Client: How can a nanobody grip a helical surface where acidic side chains lie among hydrophobic ones and lysines? The target is the RNA polymerase sigma-70 region 4 domain-containing protein of Alloiococcus otitis ATCC 51267.

Target: MTPREYFQQCLTLDHAVTEKQNQYELVKASILSASKISDVNVQSSPTRTHEDKLHRLFKLHDDVDKQVDELVDYKLKLSMEVNELSDDRYRMVLSERYFKGKTFEQIAQQHHYSVRWVRKLHEQALRAFEKLFPHKFMRTF

Starting nanobody: EVQLVESGGGLVQAGGSLRLSCVASGINLRRNFLAWYRQPPGNERDWVATIGSGLTAYADSVKGRFTVSRDNAKNTLYLQMNSLEPEDTATYYCWDFNYDIWGQGTLVTVSS

The predicted pose of the binder on its target:
């Protein structure tokens, strides 16, 4: 695993949480719309399809909770490791990119740097991180 | 709109205890790791403690004396401070990393 892949996992986890939360909201909305139709049509009990949607909603909720727990603690662990970097600029670029999800263009604009400089700083920060934690990136043969 | 509000500060004698609270409004803290910082009089802000979902971390100066916790249903962060020392005198701030926002702080004074 490279240092870039190690940090990229923050973005991957955040994306996975967002995707699962969107699925949850869609299923929840489907149930609410069916409930409104049921009230208007005076349906007396849920159908088997309605029970299947409720079971799916429960599973999605549980999956979201587990993924959020993983995301938050992964970010915290990585934030503590980033804080051991001595250069403030390295801590800044890694935090903005991977914990706050900003693009290099956004980081450049907000900190009054060129995009080219931000990309260079990012590469330097990853190399400094690797030197600080060499055991995380060693291969075993 | 988006606010963090600290409370629970006050005057306490050395060896005493205080519990600080930080209530968030306008944001949901569930996806965020959160931190306590403190600013001693005439000094810079120092990190105190950080909490994720189940993972916690503490500055060496407070380990074993302070406990950070969170109540996601109340959207609230806590800091239990035991065995207080005069060196713990500071304004305590909560901080949300994702929104990069701070509360206004709550003053803790520990007398000898």
């Amino acid at each position: 695993m490279t240092p870039r892949e190690y940090f990229q996992q923050c973005l991957t986890l955040d994306h996975a949480v967002t995707e699962k939360q969107n699925q949850y909201e869609l299923v929840k909305a489907s149930i609410l719309s069916a409930s409104k139709i049921s009230d208007v049509n005076v349906q007396s009990s849920p159908t088997r399809t309605h029970e299947d949607k409720l079971h799916r909603l429960f599973k999605l909720h549980d999956d979201v909770d587990k993924q959020v727990d993983e995301l938050v603690d992964y970010k915290l662990k990585l934030s503590m490791e980033v804080n051991e970097l001595s250069d403030d600029r390295y801590r800044m670029v890694l935090s903005e990119r991977y914990f706050k999800g900003k693009t290099f263009e956004q980081i450049a604009q907000q900190h009054h740097y060129s995009v080219r400089w931000v990309r260079k700083l990012h590469e330097q920060a990853l190399r400094a991180f690797e030197k600080l934690f060499p055991h995380k990136f060693m291969r075993t043969f | 709109e988006v606010q963090l509000v600290e409370s629970g500060g006050g005057l306490v004698q050395a060896g005493g205890s205080l519990r600080l609270s930080c209530v968030a409004s306008g944001i949901n803290l569930r996806r965020n790791f959160l931190a306590w910082y403190r600013q001693p009089p005439g000094n810079e802000r120092d990190w105190v403690a950080t909490i994720g979902s189940g993972l916690t971390a503490y500055a060496d100066s407070v380990k074993g004396r302070f406990t950070v916790s969170r109540d996601n249903a109340k959207n609230t962060l806590y800091l239990q401070m035991n065995s207080l020392e005069p060196e713990d005198t500071a304004t305590y701030y909560c901080w949300d990393f994702n929104y990069d926002i701070w509360g206004q702080g709550t003053l803790v004074t520990v007398s000898s």

Consultant: It has to cover hydrophobic patches without stranding charges. All structures and binding effects here are a model's predictions, not measurements. Numbering is sequential along each chain, not an antibody scheme, and replacements are always in the binder.

Client: Binder F33 lies against target K75, L76 and S79, and binder T50 against L76. How does F33N with T50I compare?

Consultant: It probably falls far below the starting design. No reliable pose emerges; losing the ring may uncover hydrophobic surface, though either replacement could be responsible.

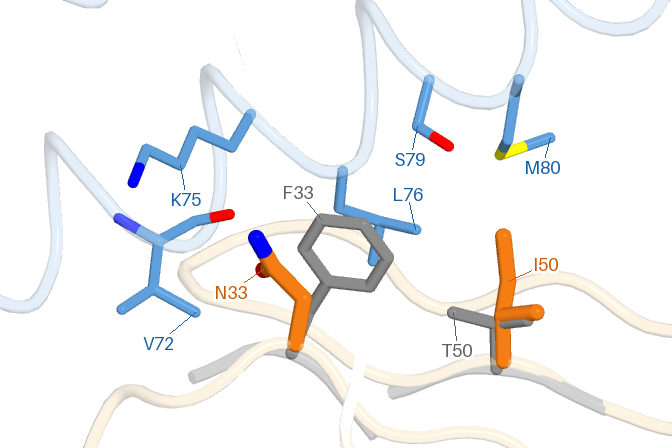
F33N and T50I overlaid on the earlier pose near target L76, with old side chains gray, new ones orange and target residues blue. Only one of the repeated predictions is pictured each time, with dashes for its possible hydrogen bonds; some don't hold up in repeat predictions, and the text doesn't count them.

Client: In CDR2, S53 hydrogen-bonds to target D69 and D73, and A57 touches target M80. Should S53K with A57W be avoided?

Consultant: Yes, predicted binding drops sharply. The pose is uncertain, perhaps because the larger side chains crowd the helix.

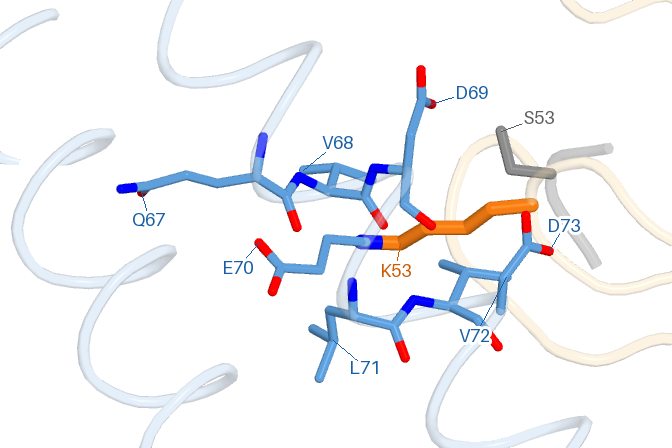
S53K overlaid on the earlier pose near target D69 and D73.

Client: Binder T50 touches target L76, and CDR3's D100 forms a salt bridge with target K100. Does T50Y with D100K gain or lose affinity?

Consultant: It loses much predicted affinity and has no dependable pose. Tyrosine's bulk or repulsion between lysines could explain this.

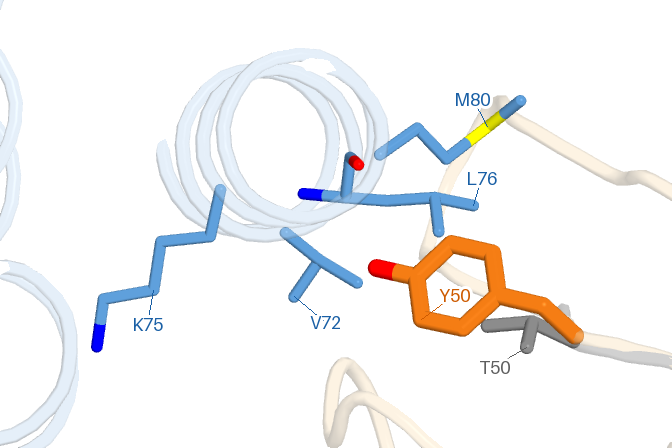
T50Y overlaid on the earlier pose near target L76 and M80.

Client: CDR1's F33 covers target K75, L76 and S79; CDR3's F97 meets target F99. What does F33L with F97I do?

Consultant: It enhances predicted binding, becoming the best design so far. L33 keeps target K75 and L76, I97 only grazes the target, and binder D100 now also rests against target K100. Leucine may fit better, but neither replacement is isolated.

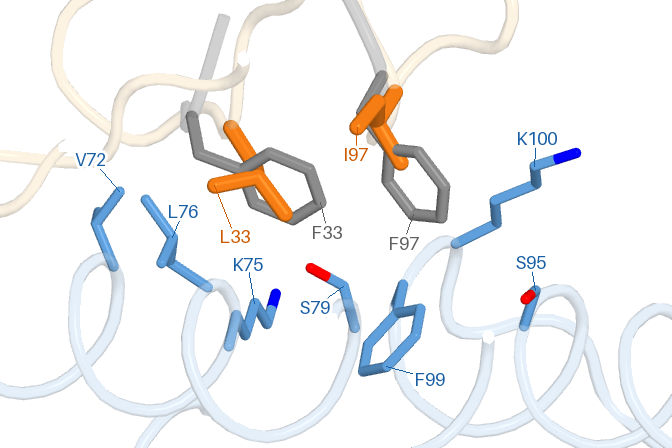
F33L and F97I near target K75, L76 and F99.

Client: Binder S53 bonds to target D69 and D73, and binder A57 meets target M80. Evaluate S53H with A57T.

Consultant: It probably trails the best design so far by a wide margin. Both positions keep their contacts, but framework W47 loses target M80. Added bulk may shift the binder.

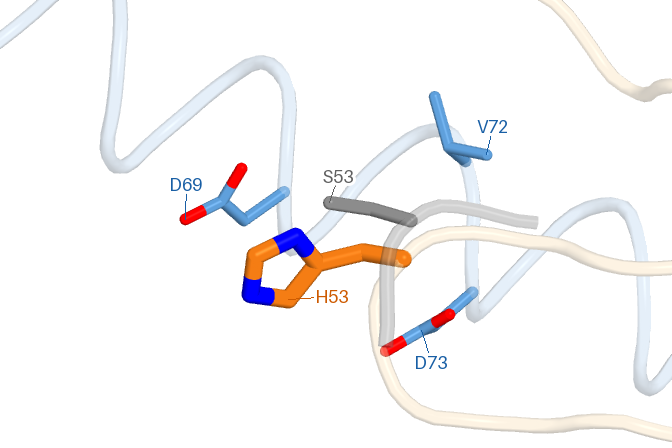
S53H near target D69 and D73.

Client: CDR1's R31 engages target D14, V17 and T18, while L33 touches target K75 and L76. Should I avoid R31T with L33Y?

Consultant: Yes, expected binding falls steeply, with no trustworthy pose. Threonine cannot reproduce arginine's salt bridge, and tyrosine's hydroxyl may be awkward to bury.

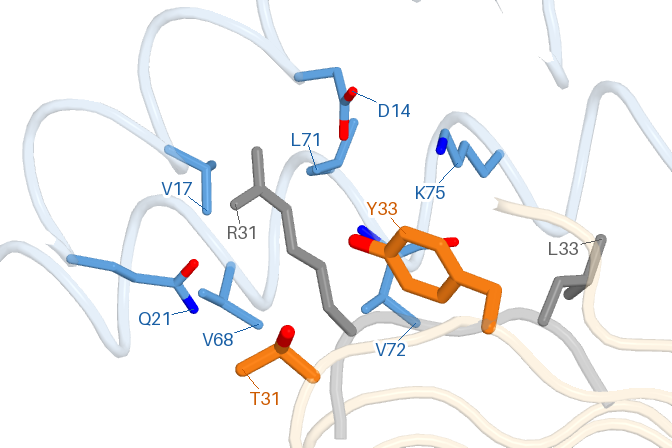
R31T and L33Y near target D14, V17 and K75.

Client: CDR3's N98 only brushes target K75, F99 and K100. Does N98D gain or lose affinity?

Consultant: Predicted affinity falls heavily, and the pose is unresolved. Such faint contacts don't explain it; extra negative charge may suit this largely acidic site poorly.

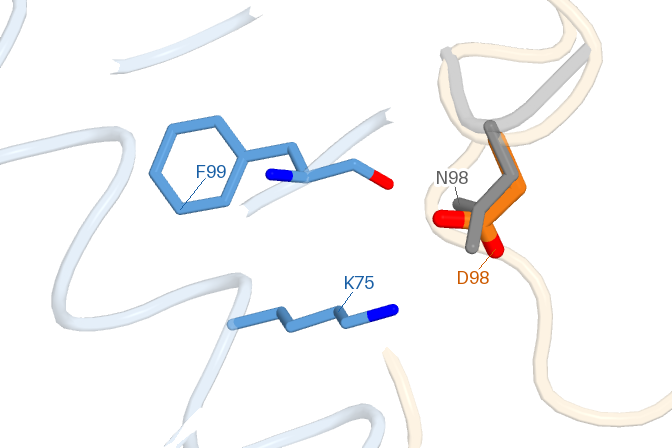
N98D overlaid on the earlier pose near target K75 and F99.

Client: Binder S53 bonds to target D69 and, through its backbone, D73. Explain what S53G does.

Consultant: It improves modelled binding and is carried forward. The D69 contacts go, the D73 bond stays, and binder L33 gains target V72. Removing the side chain probably lets the loops settle closer.

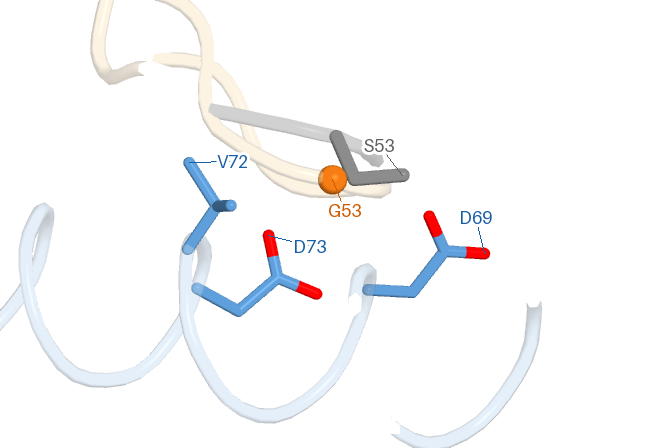
S53G near target D69, V72 and D73.

Client: Binder I97 grazes target F99 and K100. How does I97Y compare?

Consultant: It probably matches the best design so far, so isoleucine stays. Tyrosine merely skims target S79, F99 and K100, apparently burying little.

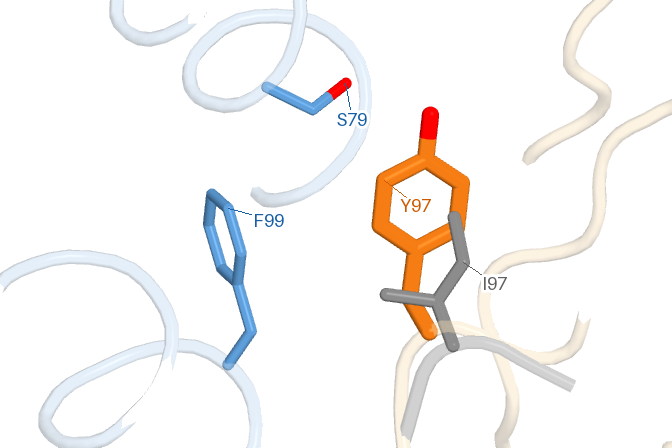
I97Y near target S79 and F99.

Client: Binder I97 makes little contact, while D100 pairs with target K100 near target E96. Should I97Q with D100G be avoided?

Consultant: Not necessarily; it is predicted to be neutral, and isn't kept. Q97 hydrogen-bonds to target S79 and meets target F99, while the salt bridge disappears. New contacts and less repulsion from E96 may offset that loss.

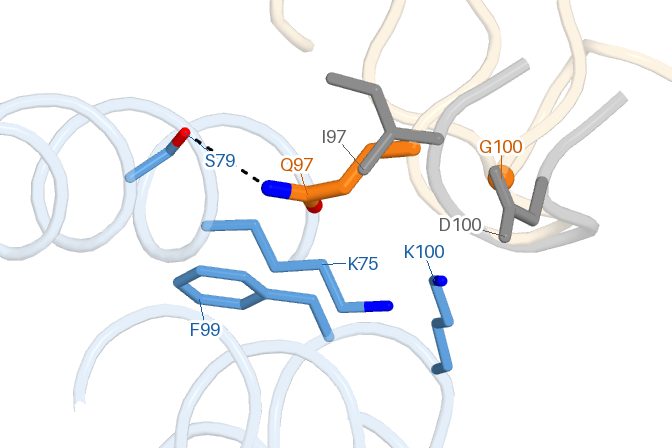
I97Q and D100G near target S79, F99 and K100.

Client: CDR2's I51 hardly reaches target L76. Does I51N gain or lose affinity?

Consultant: It loses a great deal in the prediction, leaving no reliable pose. Isoleucine may support the loop from within, a job poorly suited to polar asparagine.

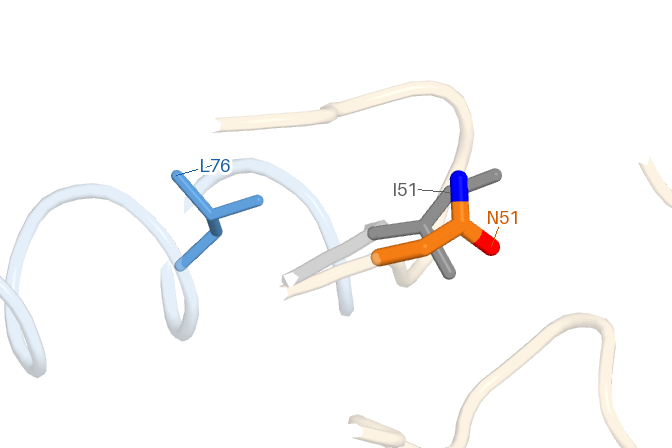
I51N overlaid on the earlier pose near target L76.

Client: Binder G54 bonds through its backbone to target D73; binder Y99 has no lasting contact. What does G54K with Y99S do?

Consultant: It strengthens predicted binding, and both are kept. K54 retains that bond and rests against target D69, while S99 remains unengaged. Positive charge plausibly suits these aspartates, though the serine may contribute.

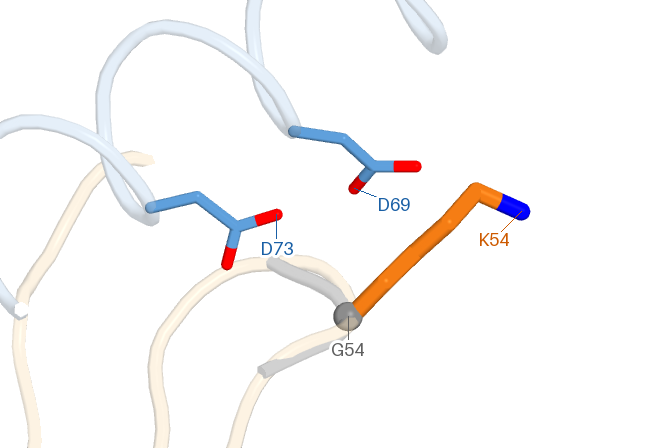
G54K near target D69 and D73.

Client: In CDR2, G53 bonds to target D73 and T56 brushes target L76. Evaluate G53L with T56M.

Consultant: This variant probably underperforms the best design so far. M56 adds little. Binder L53 gains target D69 and V72, and binder L55 gains L76, but binder L33 loses V72 and K54 loses D69. The new leucine seems to displace its neighbours.

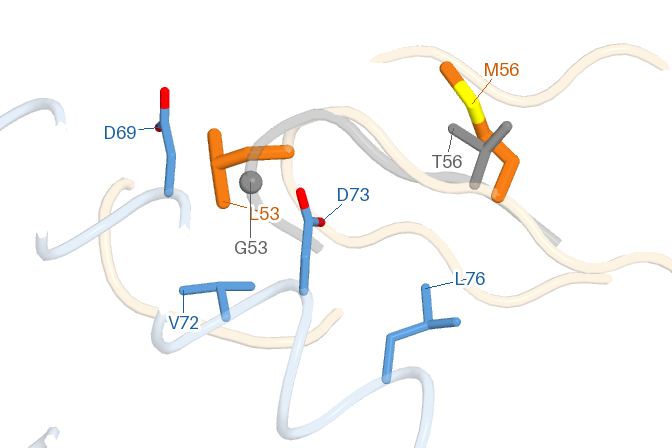
G53L and T56M near target D69, V72 and L76.

Client: Binder L33 covers target V72, K75 and L76, and binder T56 skims L76. Should L33N with T56F be avoided?

Consultant: Yes, computed binding drops greatly. N33 bonds to the V72 backbone, and neighbouring binder residues gain bonds to target Q21 and K75. However, F56 finds no steady partner, binder W47 and A57 lose target M80, and binder L55 loses its bond to target D73. New polar contacts apparently cannot repay those losses.

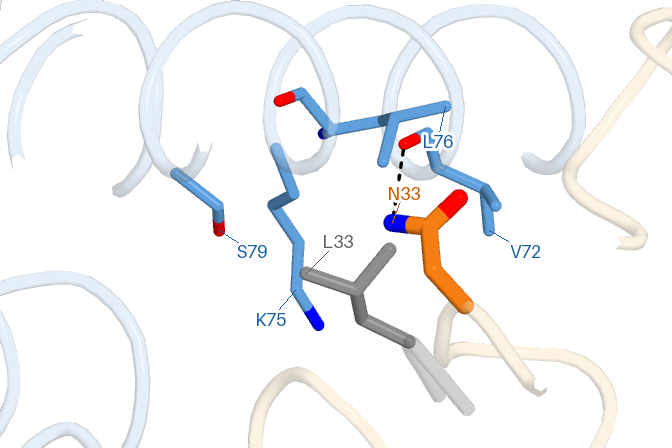
L33N near target V72, K75 and L76.

Client: Binder R31 holds target D14, V17, T18 and V68; binder N98 grazes target K75, F99 and K100. Does R31K with N98H gain or lose affinity?

Consultant: It loses predicted affinity. K31 keeps the D14 salt bridge and V68, but loses V17 and both hydrogen bonds. H98 engages target F99 and K100, while binder D100 loses its salt bridge. Lysine's lack of arginine's branched bonding group may matter, as may the CDR3 rearrangement.

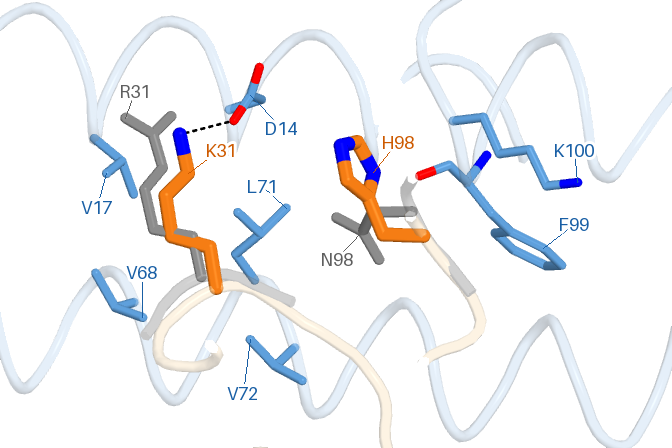
R31K and N98H near target D14, V68, F99 and K100.

Client: Binder N32 brushes target V72, and binder L55 touches and bonds to target D73. Explain what N32M with L55I does.

Consultant: It severely impairs predicted binding. M32 stays marginal, I55 adds target L76, and binder R30 adds packing against target D65. Binder R31, though, loses target V17 and its bond to the backbone of target D14. CDR1 may shift, but the contacts hardly explain so large a drop.

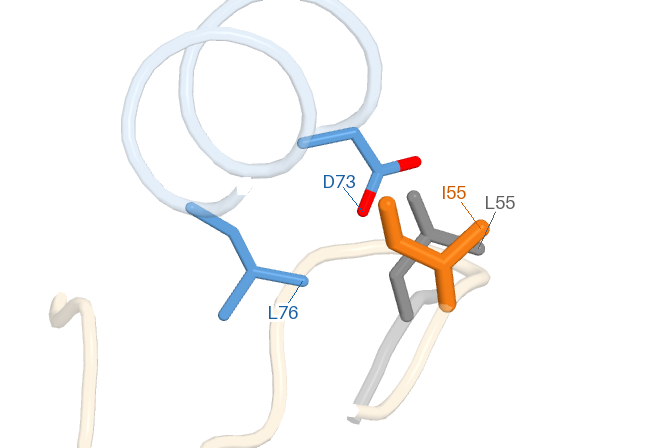
L55I near target D73 and L76.

Client: Which design is best overall?

Consultant: The one carrying F33L, S53G, G54K, F97I and Y99S. It has a confidently modelled interface and is predicted to bind far better than the start.

Final nanobody: EVQLVESGGGLVQAGGSLRLSCVASGINLRRNLLAWYRQPPGNERDWVATIGGKLTAYADSVKGRFTVSRDNAKNTLYLQMNSLEPEDTATYYCWDINSDIWGQGTLVTVSS

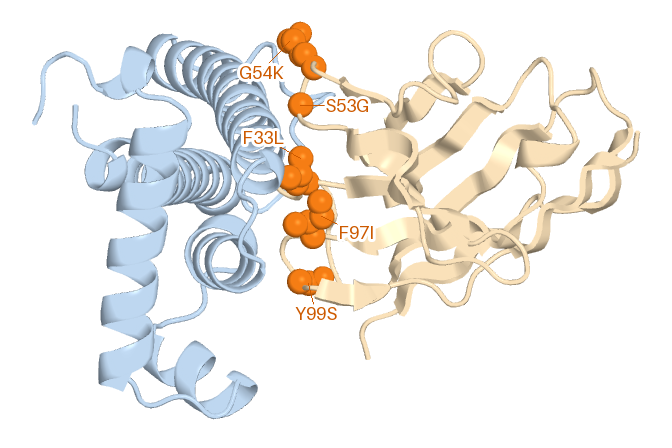
The final complex, with the target pale blue, the binder pale orange and side chains that differ from the start as orange spheres.

Client: What does this target want from a binder?

Consultant: The predictions favor CDR1 arginines, with R30 facing target D65 and R31 facing target D14, and a hydrophobic leucine at binder position 33 over target V72, K75 and L76. Binder positions 53 to 55 hold target D73 through their backbone, best with glycine at 53 and possibly lysine at 54. Binder T50 covers target L76, while W47 and A57 cover target M80.

Binder position 97 is tolerant, and the salt bridge from D100 appears dispensable alongside Q97. The predictions disfavor asparagine at binder position 51 and aspartate at 98, although the original residues scarcely meet the target. Less certainly, because those replacements come in pairs, they also disfavor polar groups at 33, added bulk at 50, 53 or 57, and giving up R31.